Researcher: What surface does this minibinder cover? The target is a siderophore-related non-ribosomal peptide synthase from Paraburkholderia, possibly just one domain of it.

Target: MNGEVTELRDHAFARAAEANAHKDAESTELSAAIRCEAATRARVAISHQRLLRQRALVHGLAVGGVDQSFARHCLQGLEDSFHALSLIWEMRLHKLDALLDSEAR

Starting binder: DFDLELLSRSSDPEAFKSVAKNNEVIEEDEFETSDGTTVHVVLYASPDDPNVQYIGVVKTDDEGDPDYQLFRLNLPAR

Structure prediction before any mutation:
């Protein structure tokens, strides 16, 4: 009787410890995902501002009749960068949403 | 001056073969973007430079053909 009762309590303790460790690990992963999303969001915002500035430069050169070939080349690079950064940001949001769903409850 | 550089864009399913062979996958996901397009994104770590990563993006265009885009990402030093 004592051995059976002790064994049941030991299993309950092991289950509780596993649940607490899993919850702690998910909370740490969630915190990292939040920071990662915020950092990516900031880079996207900077990339967007650079893109807008370059578009204005190309427009101004075009209106002024000045050669814009170099500025257009740089503009394409900024458009590619903004596109790729935006996709990375959406990936980070998707991961964050999945973690929030698993923590919901 | 750019944090990201487009390296290649093609419909070739072998587009990422060299990068996948020479680098390690550190993050991979498939999700629907805000415009409704399903994309598959893979991040690769360079074993030679911790400040360099590669990003492979796969999506299907409006005609059903695959679009493979490969980028190089330069991380800020910290």
């Amino acid at each position: 009787m004592n051995g059976e009762v002790t064994e049941l309590r030991d299993h309950a303790f092991a289950r509780a410890a596993e649940a607490n460790a899993h919850k702690d690990a998910e909370s740490t992963e969630l915190s990292a995902a939040i920071r990662c999303e915020a950092a990516t969001r900031a880079r996207v915002a900077i990339s967007h501002q650079r893109l807008l500035r370059q578009r204005a430069l190309v427009h101004g050169l075009a209106v002024g009749g000045v050669d814009q070939s170099f500025a257009r080349h740089c503009l394409q690079g900024l458009e590619d960068s903004f596109h790729a950064l935006s996709l990375i940001w959406e990936m980070r949001l998707h991961k964050l949403d999945a973690l929030l769903d698993s923590e919901a409850r | 001056d750019f944090d990201l550089e487009l390296l290649s864009r093609s419909s070739d399913p072998e587009a990422f073969k060299s990068v996948a062979k020479n680098n390690e996958v550190i993050e991979e996901d498939e999700f629907e973007t805000s415009d409704g397009t399903t994309v598959h994104v893979v991040l690769y770590a360079s074993p030679d430079d911790p400040n360099v990563q590669y990003i492979g993006v796969v999506k299907t265009d409006d005609e059903g053909d695959p679009d493979y885009q490969l980028f190089r990402l330069n991380l800020p030093a910290r």

Modeller: It lays its strands across a helical face, mainly the target's Gly77 to Lys95, where nonpolar and charged side chains mix. All structures and effects here come from structure prediction, with no binding measured. Each mutant is compared with the template, the best design so far.

Researcher: What happens with the binder's aspartate 3 to glutamate and phenylalanine 71 to leucine?

Modeller: The pair is predicted to be damaging. In strand 1, Asp3 forms a salt bridge with the target's Arg43, whereas the longer glutamate only grazes Arg50. In strand 5, Phe71 covers the target's Asp80 and Ala84, but the smaller leucine keeps only Ala84. Either loss could matter.

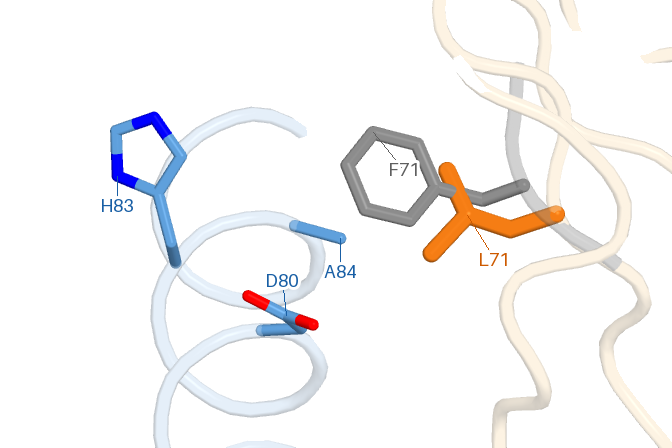
Phenylalanine 71 to leucine near Asp80, His83 and Ala84, with the old side chain gray, the new one orange and target residues blue. Dashes in these pictures mark polar contacts in a single prediction; the text follows the consensus of the predictions, so the two can differ.

Researcher: And aspartate 1 to glutamate with phenylalanine 31 to leucine?

Modeller: Computed binding goes down. Either acid at the binder's tip just brushes the target's Arg50. Phe31, in strand 2, spans the target's Glu90, Met91 and His94, while leucine reaches only Met91. The binder's Thr33 and Ser34 also lose Glu90, so the broad ring may support this whole edge.

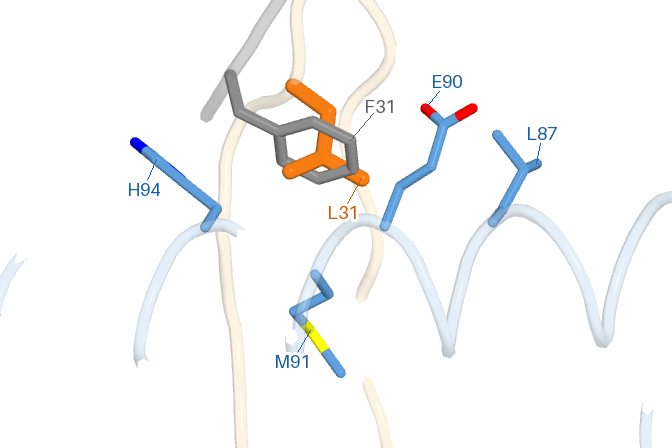
Phenylalanine 31 to leucine, with the target's Leu87, Glu90, Met91 and His94.

Researcher: What about two loop substitutions, phenylalanine 2 to methionine and serine 34 to histidine?

Modeller: They are predicted to be tolerated, and the template stays. Phe2 lies against the target's Gly77 and Leu78, while methionine settles on Arg43 and Leu85. His34 hydrogen bonds to the target's Glu90, as the serine's backbone does. One set of contacts seems to replace another.

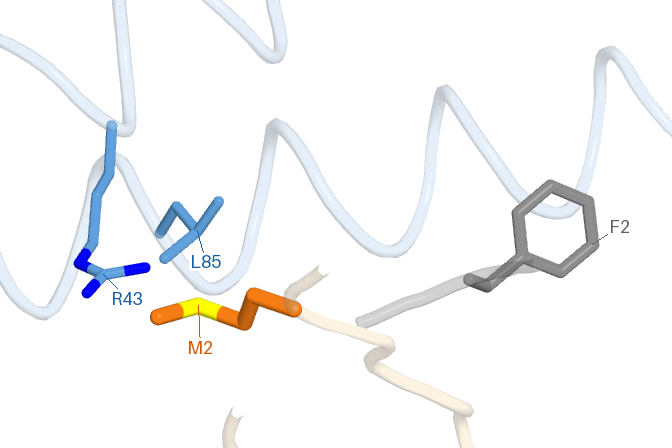
Phenylalanine 2 to methionine near the target's Arg43 and Leu85, with the old binder laid onto the new pose.

Researcher: Glutamate 27 to serine with lysine 59 to isoleucine?

Modeller: The modelled interface deteriorates sharply, and the binder cannot be placed reliably. In the template, Glu27 of strand 2 rests on the target's Met91 and pairs with Arg92, while Lys59 of strand 4 hardly meets His83. Serine has neither glutamate's reach nor its charge, making it the likelier cause.

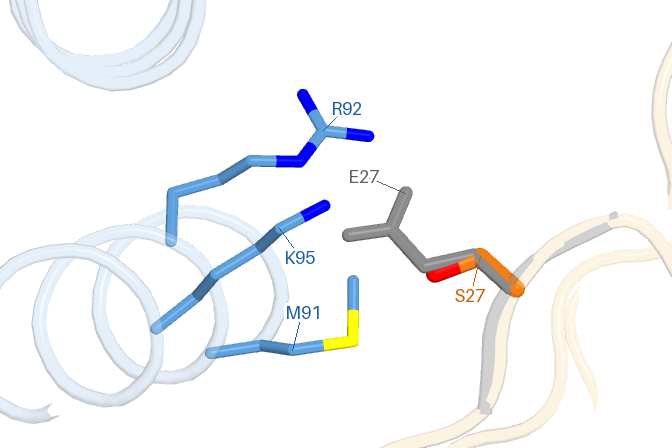
Glutamate 27 to serine near the target's Met91, Arg92 and Lys95, with the mutant laid onto the earlier pose.

Researcher: How does aspartate 3 to histidine with leucine 4 to isoleucine fare?

Modeller: It is predicted to be advantageous and becomes the template. His3 gives up the salt bridge to the target's Arg43, so that bridge appears dispensable. Ile4, also in strand 1, keeps leucine's backbone hydrogen bond to the target's Ser81 and its packing on Ser81, Ala84 and Leu85. The gains lie elsewhere: the binder's Asp1, Phe2 and Gln69 engage the target's Arg50, Arg43 and His83, respectively.

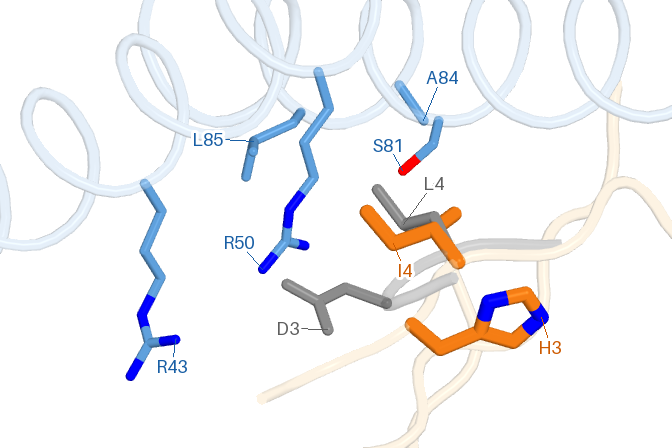
Leucine 4 to isoleucine and aspartate 3 to histidine, with the target's Arg43, Arg50, Ser81, Ala84 and Leu85.

Researcher: What follows from glutamate 28 to glutamine and valine 57 to tryptophan?

Modeller: Computed binding drops steeply, with no dependable pose. Glu28, in strand 2, only skims the target's Lys95, but Val57, in strand 4, sits on the target's Leu87. Tryptophan may be too bulky for that nonpolar contact, though its effect is not isolated.

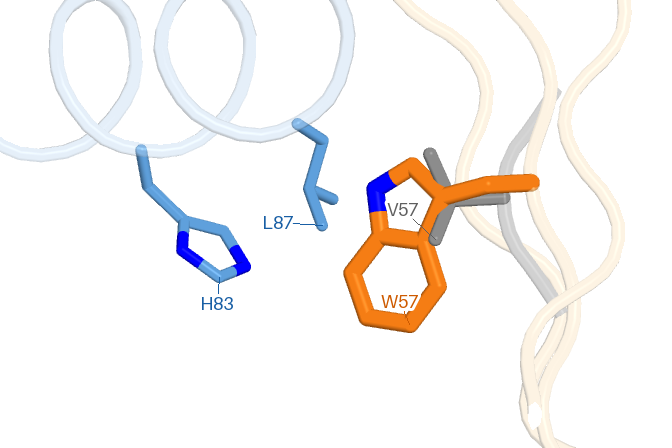
Valine 57 to tryptophan, with the target's His83 and Leu87.

Researcher: Suppose phenylalanine 31 to aspartate accompanies phenylalanine 71 to leucine.

Modeller: That is predicted to impair binding severely, leaving the binder's position uncertain. Both rings are gone, one from the target's Met91 region and one from Ala84. Aspartate would also bring negative charge near the target's Glu90, plausibly adding repulsion to lost packing.

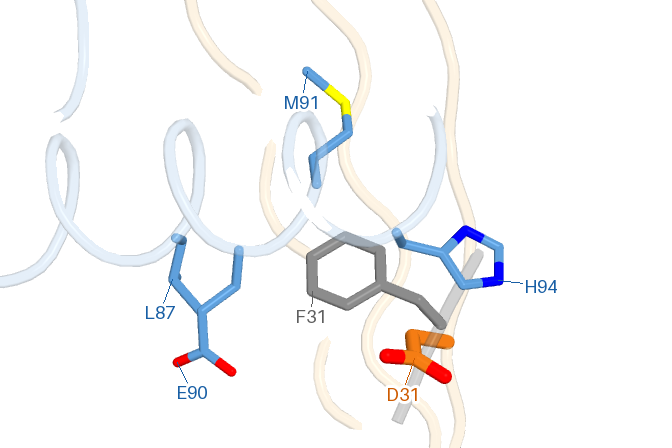
Phenylalanine 31 to aspartate near the target's Leu87, Glu90, Met91 and His94, with the mutant laid onto the earlier pose.

Researcher: And aspartate 29 to glutamine with lysine 59 to histidine?

Modeller: The modelled interface deteriorates. In strand 2, Gln29 retains aspartate's contact with the target's Met91 and hydrogen bond to His94, but packs on His94 instead of Lys95. His59 only brushes the target's His83 and Leu87, and the binder's Asp1 loses its salt bridge. Removing an acid near Lys95 may contribute.

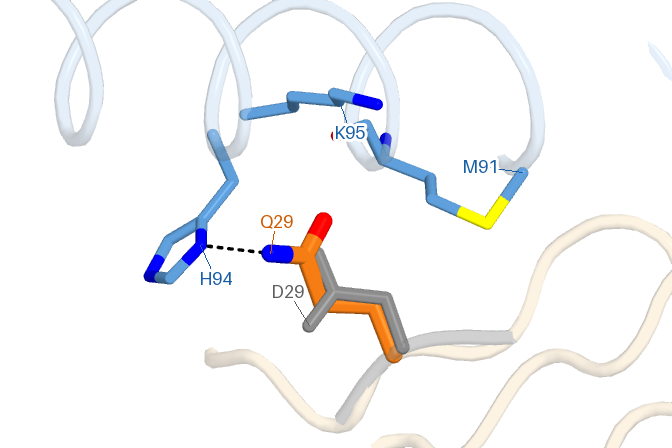
Aspartate 29 to glutamine, with the target's Met91, His94 and Lys95.

Researcher: What do aspartate 1 to glutamine and glutamate 27 to glutamine do?

Modeller: They are predicted to be very damaging. Gln1 lets go of the target's Arg50, and Gln27 still rests on Met91 but loses the salt bridge to Arg92. Since glutamine nearly matches glutamate in shape, charge looks important, although the cost cannot be divided between the two positions.

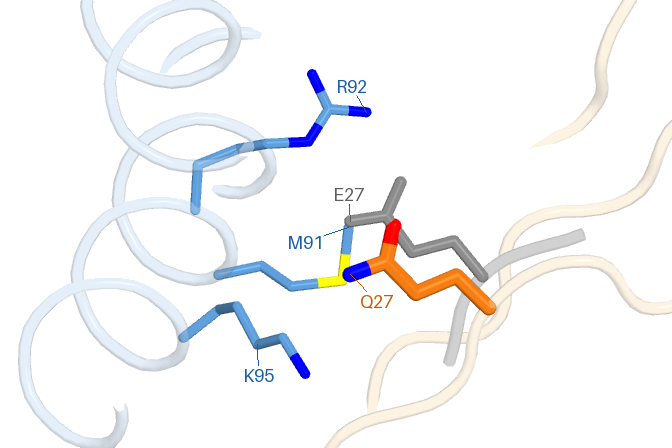
Glutamate 27 to glutamine, with the target's Met91, Arg92 and Lys95.

Researcher: Isoleucine 55 to arginine with phenylalanine 71 to histidine?

Modeller: Computed binding goes far down, and no trustworthy arrangement emerges. The template's Ile55, in strand 4, meets the target's Ile88, and Phe71 covers Ala84. A charged chain and a polar ring are probably poor partners for those hydrocarbon side chains.

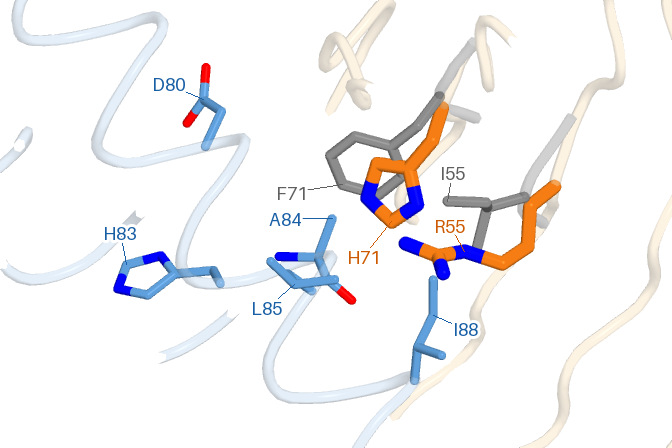
Isoleucine 55 to arginine and phenylalanine 71 to histidine, with the target's Asp80, His83, Ala84, Leu85 and Ile88.

Researcher: What about isoleucine 55 to leucine with lysine 59 to glutamine?

Modeller: The modelled interface improves, and both substitutions enter the template. Leu55 keeps the target's Ile88 and adds Ala84, perhaps because its branch lies farther from the backbone. Gln59 drops lysine's faint contact with the target's His83, while the binder's Asp29 gains packing on His94. Fuller nonpolar coverage is a plausible reason.

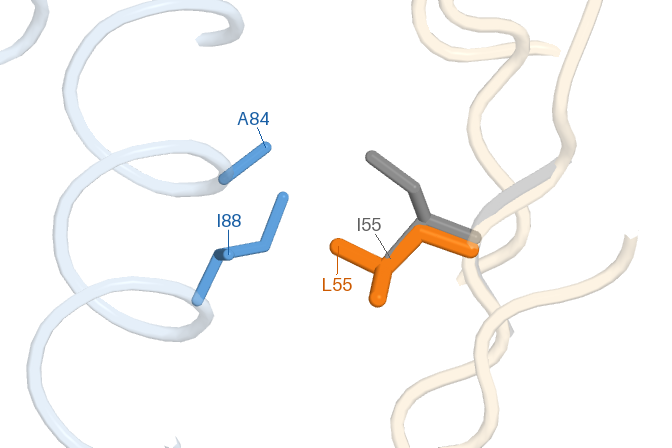
Isoleucine 55 to leucine, with the target's Ala84 and Ile88.

Researcher: And phenylalanine 16 to tyrosine with threonine 33 to arginine?

Modeller: This mutant is predicted to improve binding and takes over as the template. Position 16, in the binder's helix, has no lasting target contact either way. In strand 2, Thr33 merely packs on the target's Glu90, whereas arginine forms a salt bridge with it. The binder's Glu27, Glu28 and Asp29 also gain contacts with the target's Lys95, although Ser34 loses Glu90 and Phe71 loses Asp80. Charge pairing probably helps, but an indirect tyrosine effect remains possible.

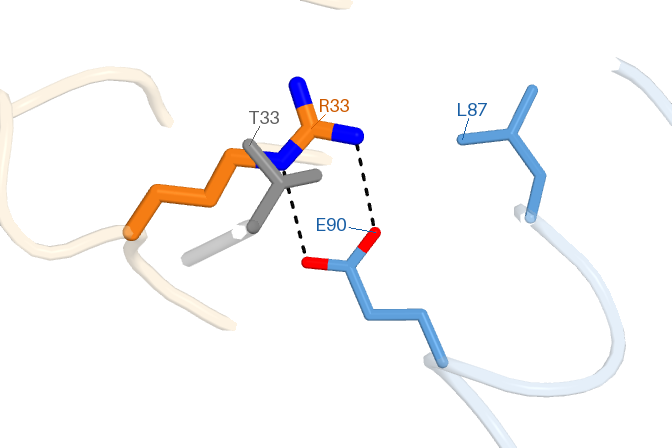
Threonine 33 to arginine, with the target's Leu87 and Glu90.

Researcher: How about serine 18 to glutamate with glutamine 69 to leucine?

Modeller: Computed binding is essentially unchanged, so neither is kept. Position 18, in the helix, stays clear of the target. In strand 5, leucine cannot make Gln69's hydrogen bond to the target's His83, but the binder's Phe71 gains packing on Leu87, which may compensate.

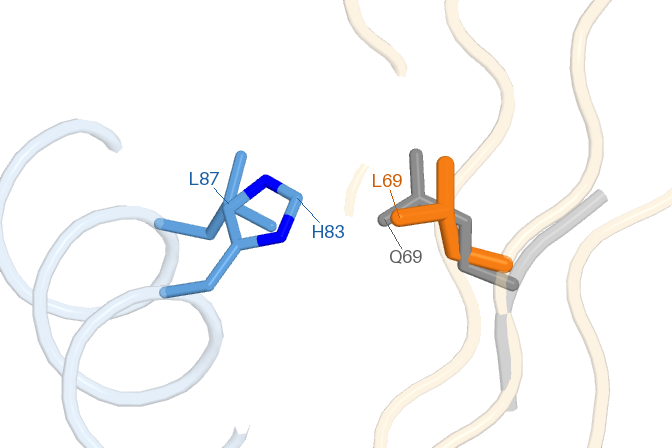
Glutamine 69 to leucine, with the target's His83 and Leu87.

Researcher: Leucine 7 to alanine with aspartate 67 to serine?

Modeller: Both together are predicted to be tolerated, and the template stands. Position 67, in strand 5, remains out of contact. Unlike leucine, Ala7 packs on the target's Asp80 and Ser81 and takes over the backbone hydrogen bond to Ser81 from the binder's Ile4, which also loses packing. Strand 1 seems to shift without net gain.

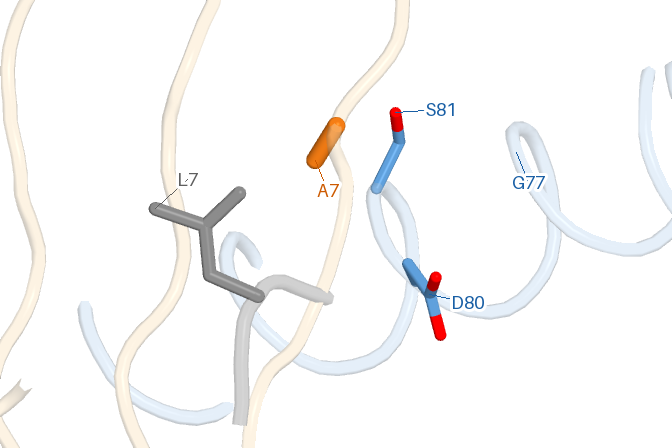
Leucine 7 to alanine near the target's Gly77, Asp80 and Ser81, with the old binder laid onto the new pose.

Researcher: What of leucine 6 to aspartate and arginine 9 to lysine, both in strand 1?

Modeller: They are predicted to impair binding. Leu6 rests on the target's Asp80, so aspartate puts like charges together. Lys9 pairs with Asp80, where arginine only grazes His83, but the binder's Ile4 and Gln69 lose their hydrogen bonds. Repulsion and those losses apparently outweigh the new salt bridge.

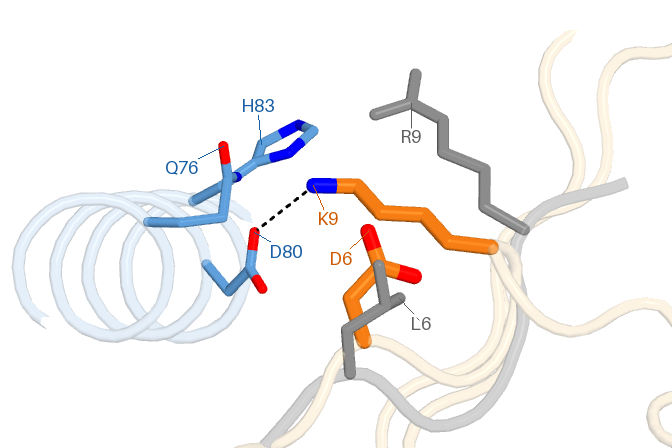
Leucine 6 to aspartate and arginine 9 to lysine, with the target's Gln76, Asp80 and His83.

Researcher: And serine 8 to threonine with valine 39 to leucine?

Modeller: Computed binding goes down. Position 8, in strand 1, has no stable target contact with either residue. In strand 3, Val39 skims the target's Leu87, and leucine adds only a faint touch on Glu90. Despite some new packing elsewhere, the binder's Phe2 loses the target's Leu85 and Ile4 loses Ser81, for reasons the contacts leave unclear.

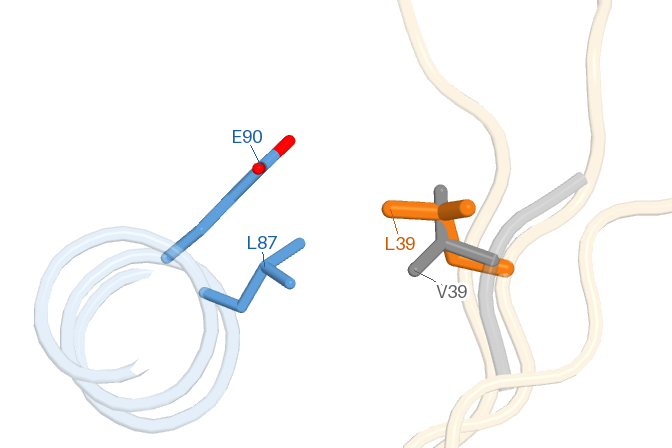
Valine 39 to leucine, with the target's Leu87 and Glu90.

Researcher: What if leucine 7 to alanine comes with glutamate 24 to proline?

Modeller: The modelled interface is about as good, and the template is retained. Position 24, in strand 2, stays off the target. Ala7 again packs on the target's Asp80 and Ser81 and takes Ile4's hydrogen bond, so the alanine probably drives this rearrangement.

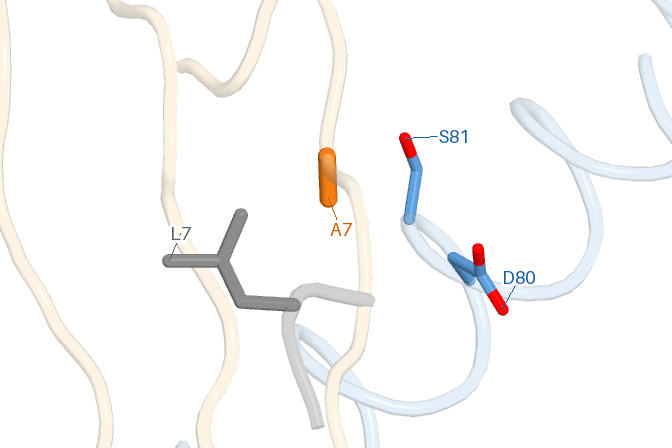
Leucine 7 to alanine near the target's Asp80 and Ser81, with the old binder laid onto the new pose.

Researcher: Phenylalanine 31 to arginine with phenylalanine 71 to methionine?

Modeller: The predicted damage is large. Arg31 pairs with the target's Glu90 and keeps His94 but abandons Met91. Met71 barely reaches the target's His83 and Ala84, where the ring packs, and the binder's Glu27 loses its bridge to Lys95. New salt bridges seem a poor exchange for aromatic packing.

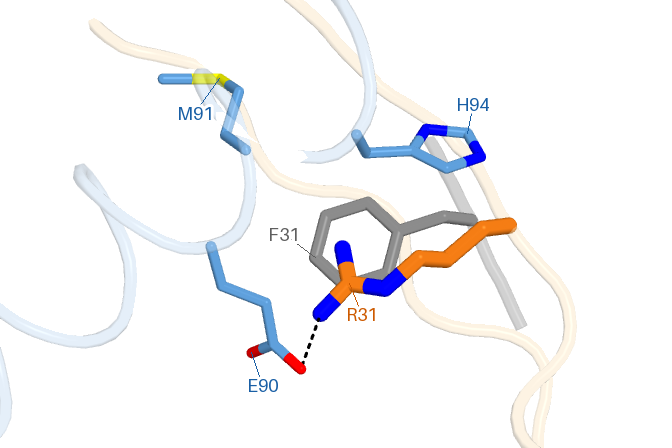
Phenylalanine 31 to arginine, with the target's Glu90, Met91 and His94.

Researcher: Which design comes out best overall?

Modeller: The template carrying His3, Ile4, Tyr16, Arg33, Leu55 and Gln59. Its interface is confidently modelled, and its predicted binding is far better than the starting design's.

Final binder: DFHIELLSRSSDPEAYKSVAKNNEVIEEDEFERSDGTTVHVVLYASPDDPNVQYLGVVQTDDEGDPDYQLFRLNLPAR

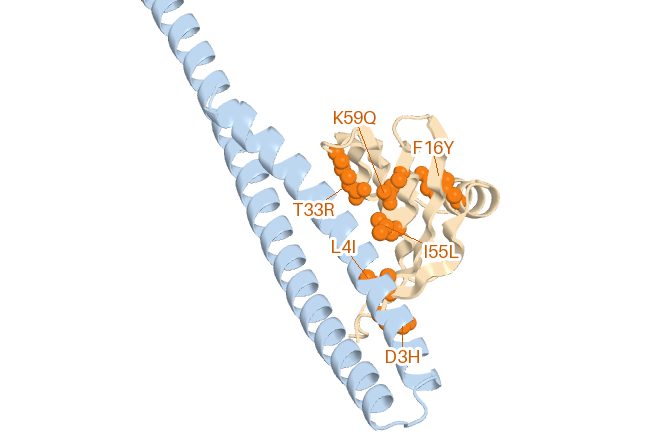
The final complex, with the target pale blue, the binder pale orange and side chains that differ from the start as orange spheres.

Researcher: So what does this target want from a binder?

Modeller: The predictions favor a nonpolar center with matched charges around it. The binder's Ile4, Leu55, Val57 and Val41 supply aliphatic packing on the target's Ala84, Leu85, Leu87, Ile88 and Met91. Aromatic rings are favored at binder positions 31 and 71, over the target's Met91 and Ala84. At the rim, the binder's Glu27 pairs with Arg92 and Lys95, Asp29 hydrogen bonds to His94, and Arg33 pairs with Glu90.

With the caution that substitutions come in pairs, the predictions argue against replacing either ring, removing the acid at binder position 27, putting great bulk at 57 or charge at 55, and placing acids beside the target's Asp80 or Glu90.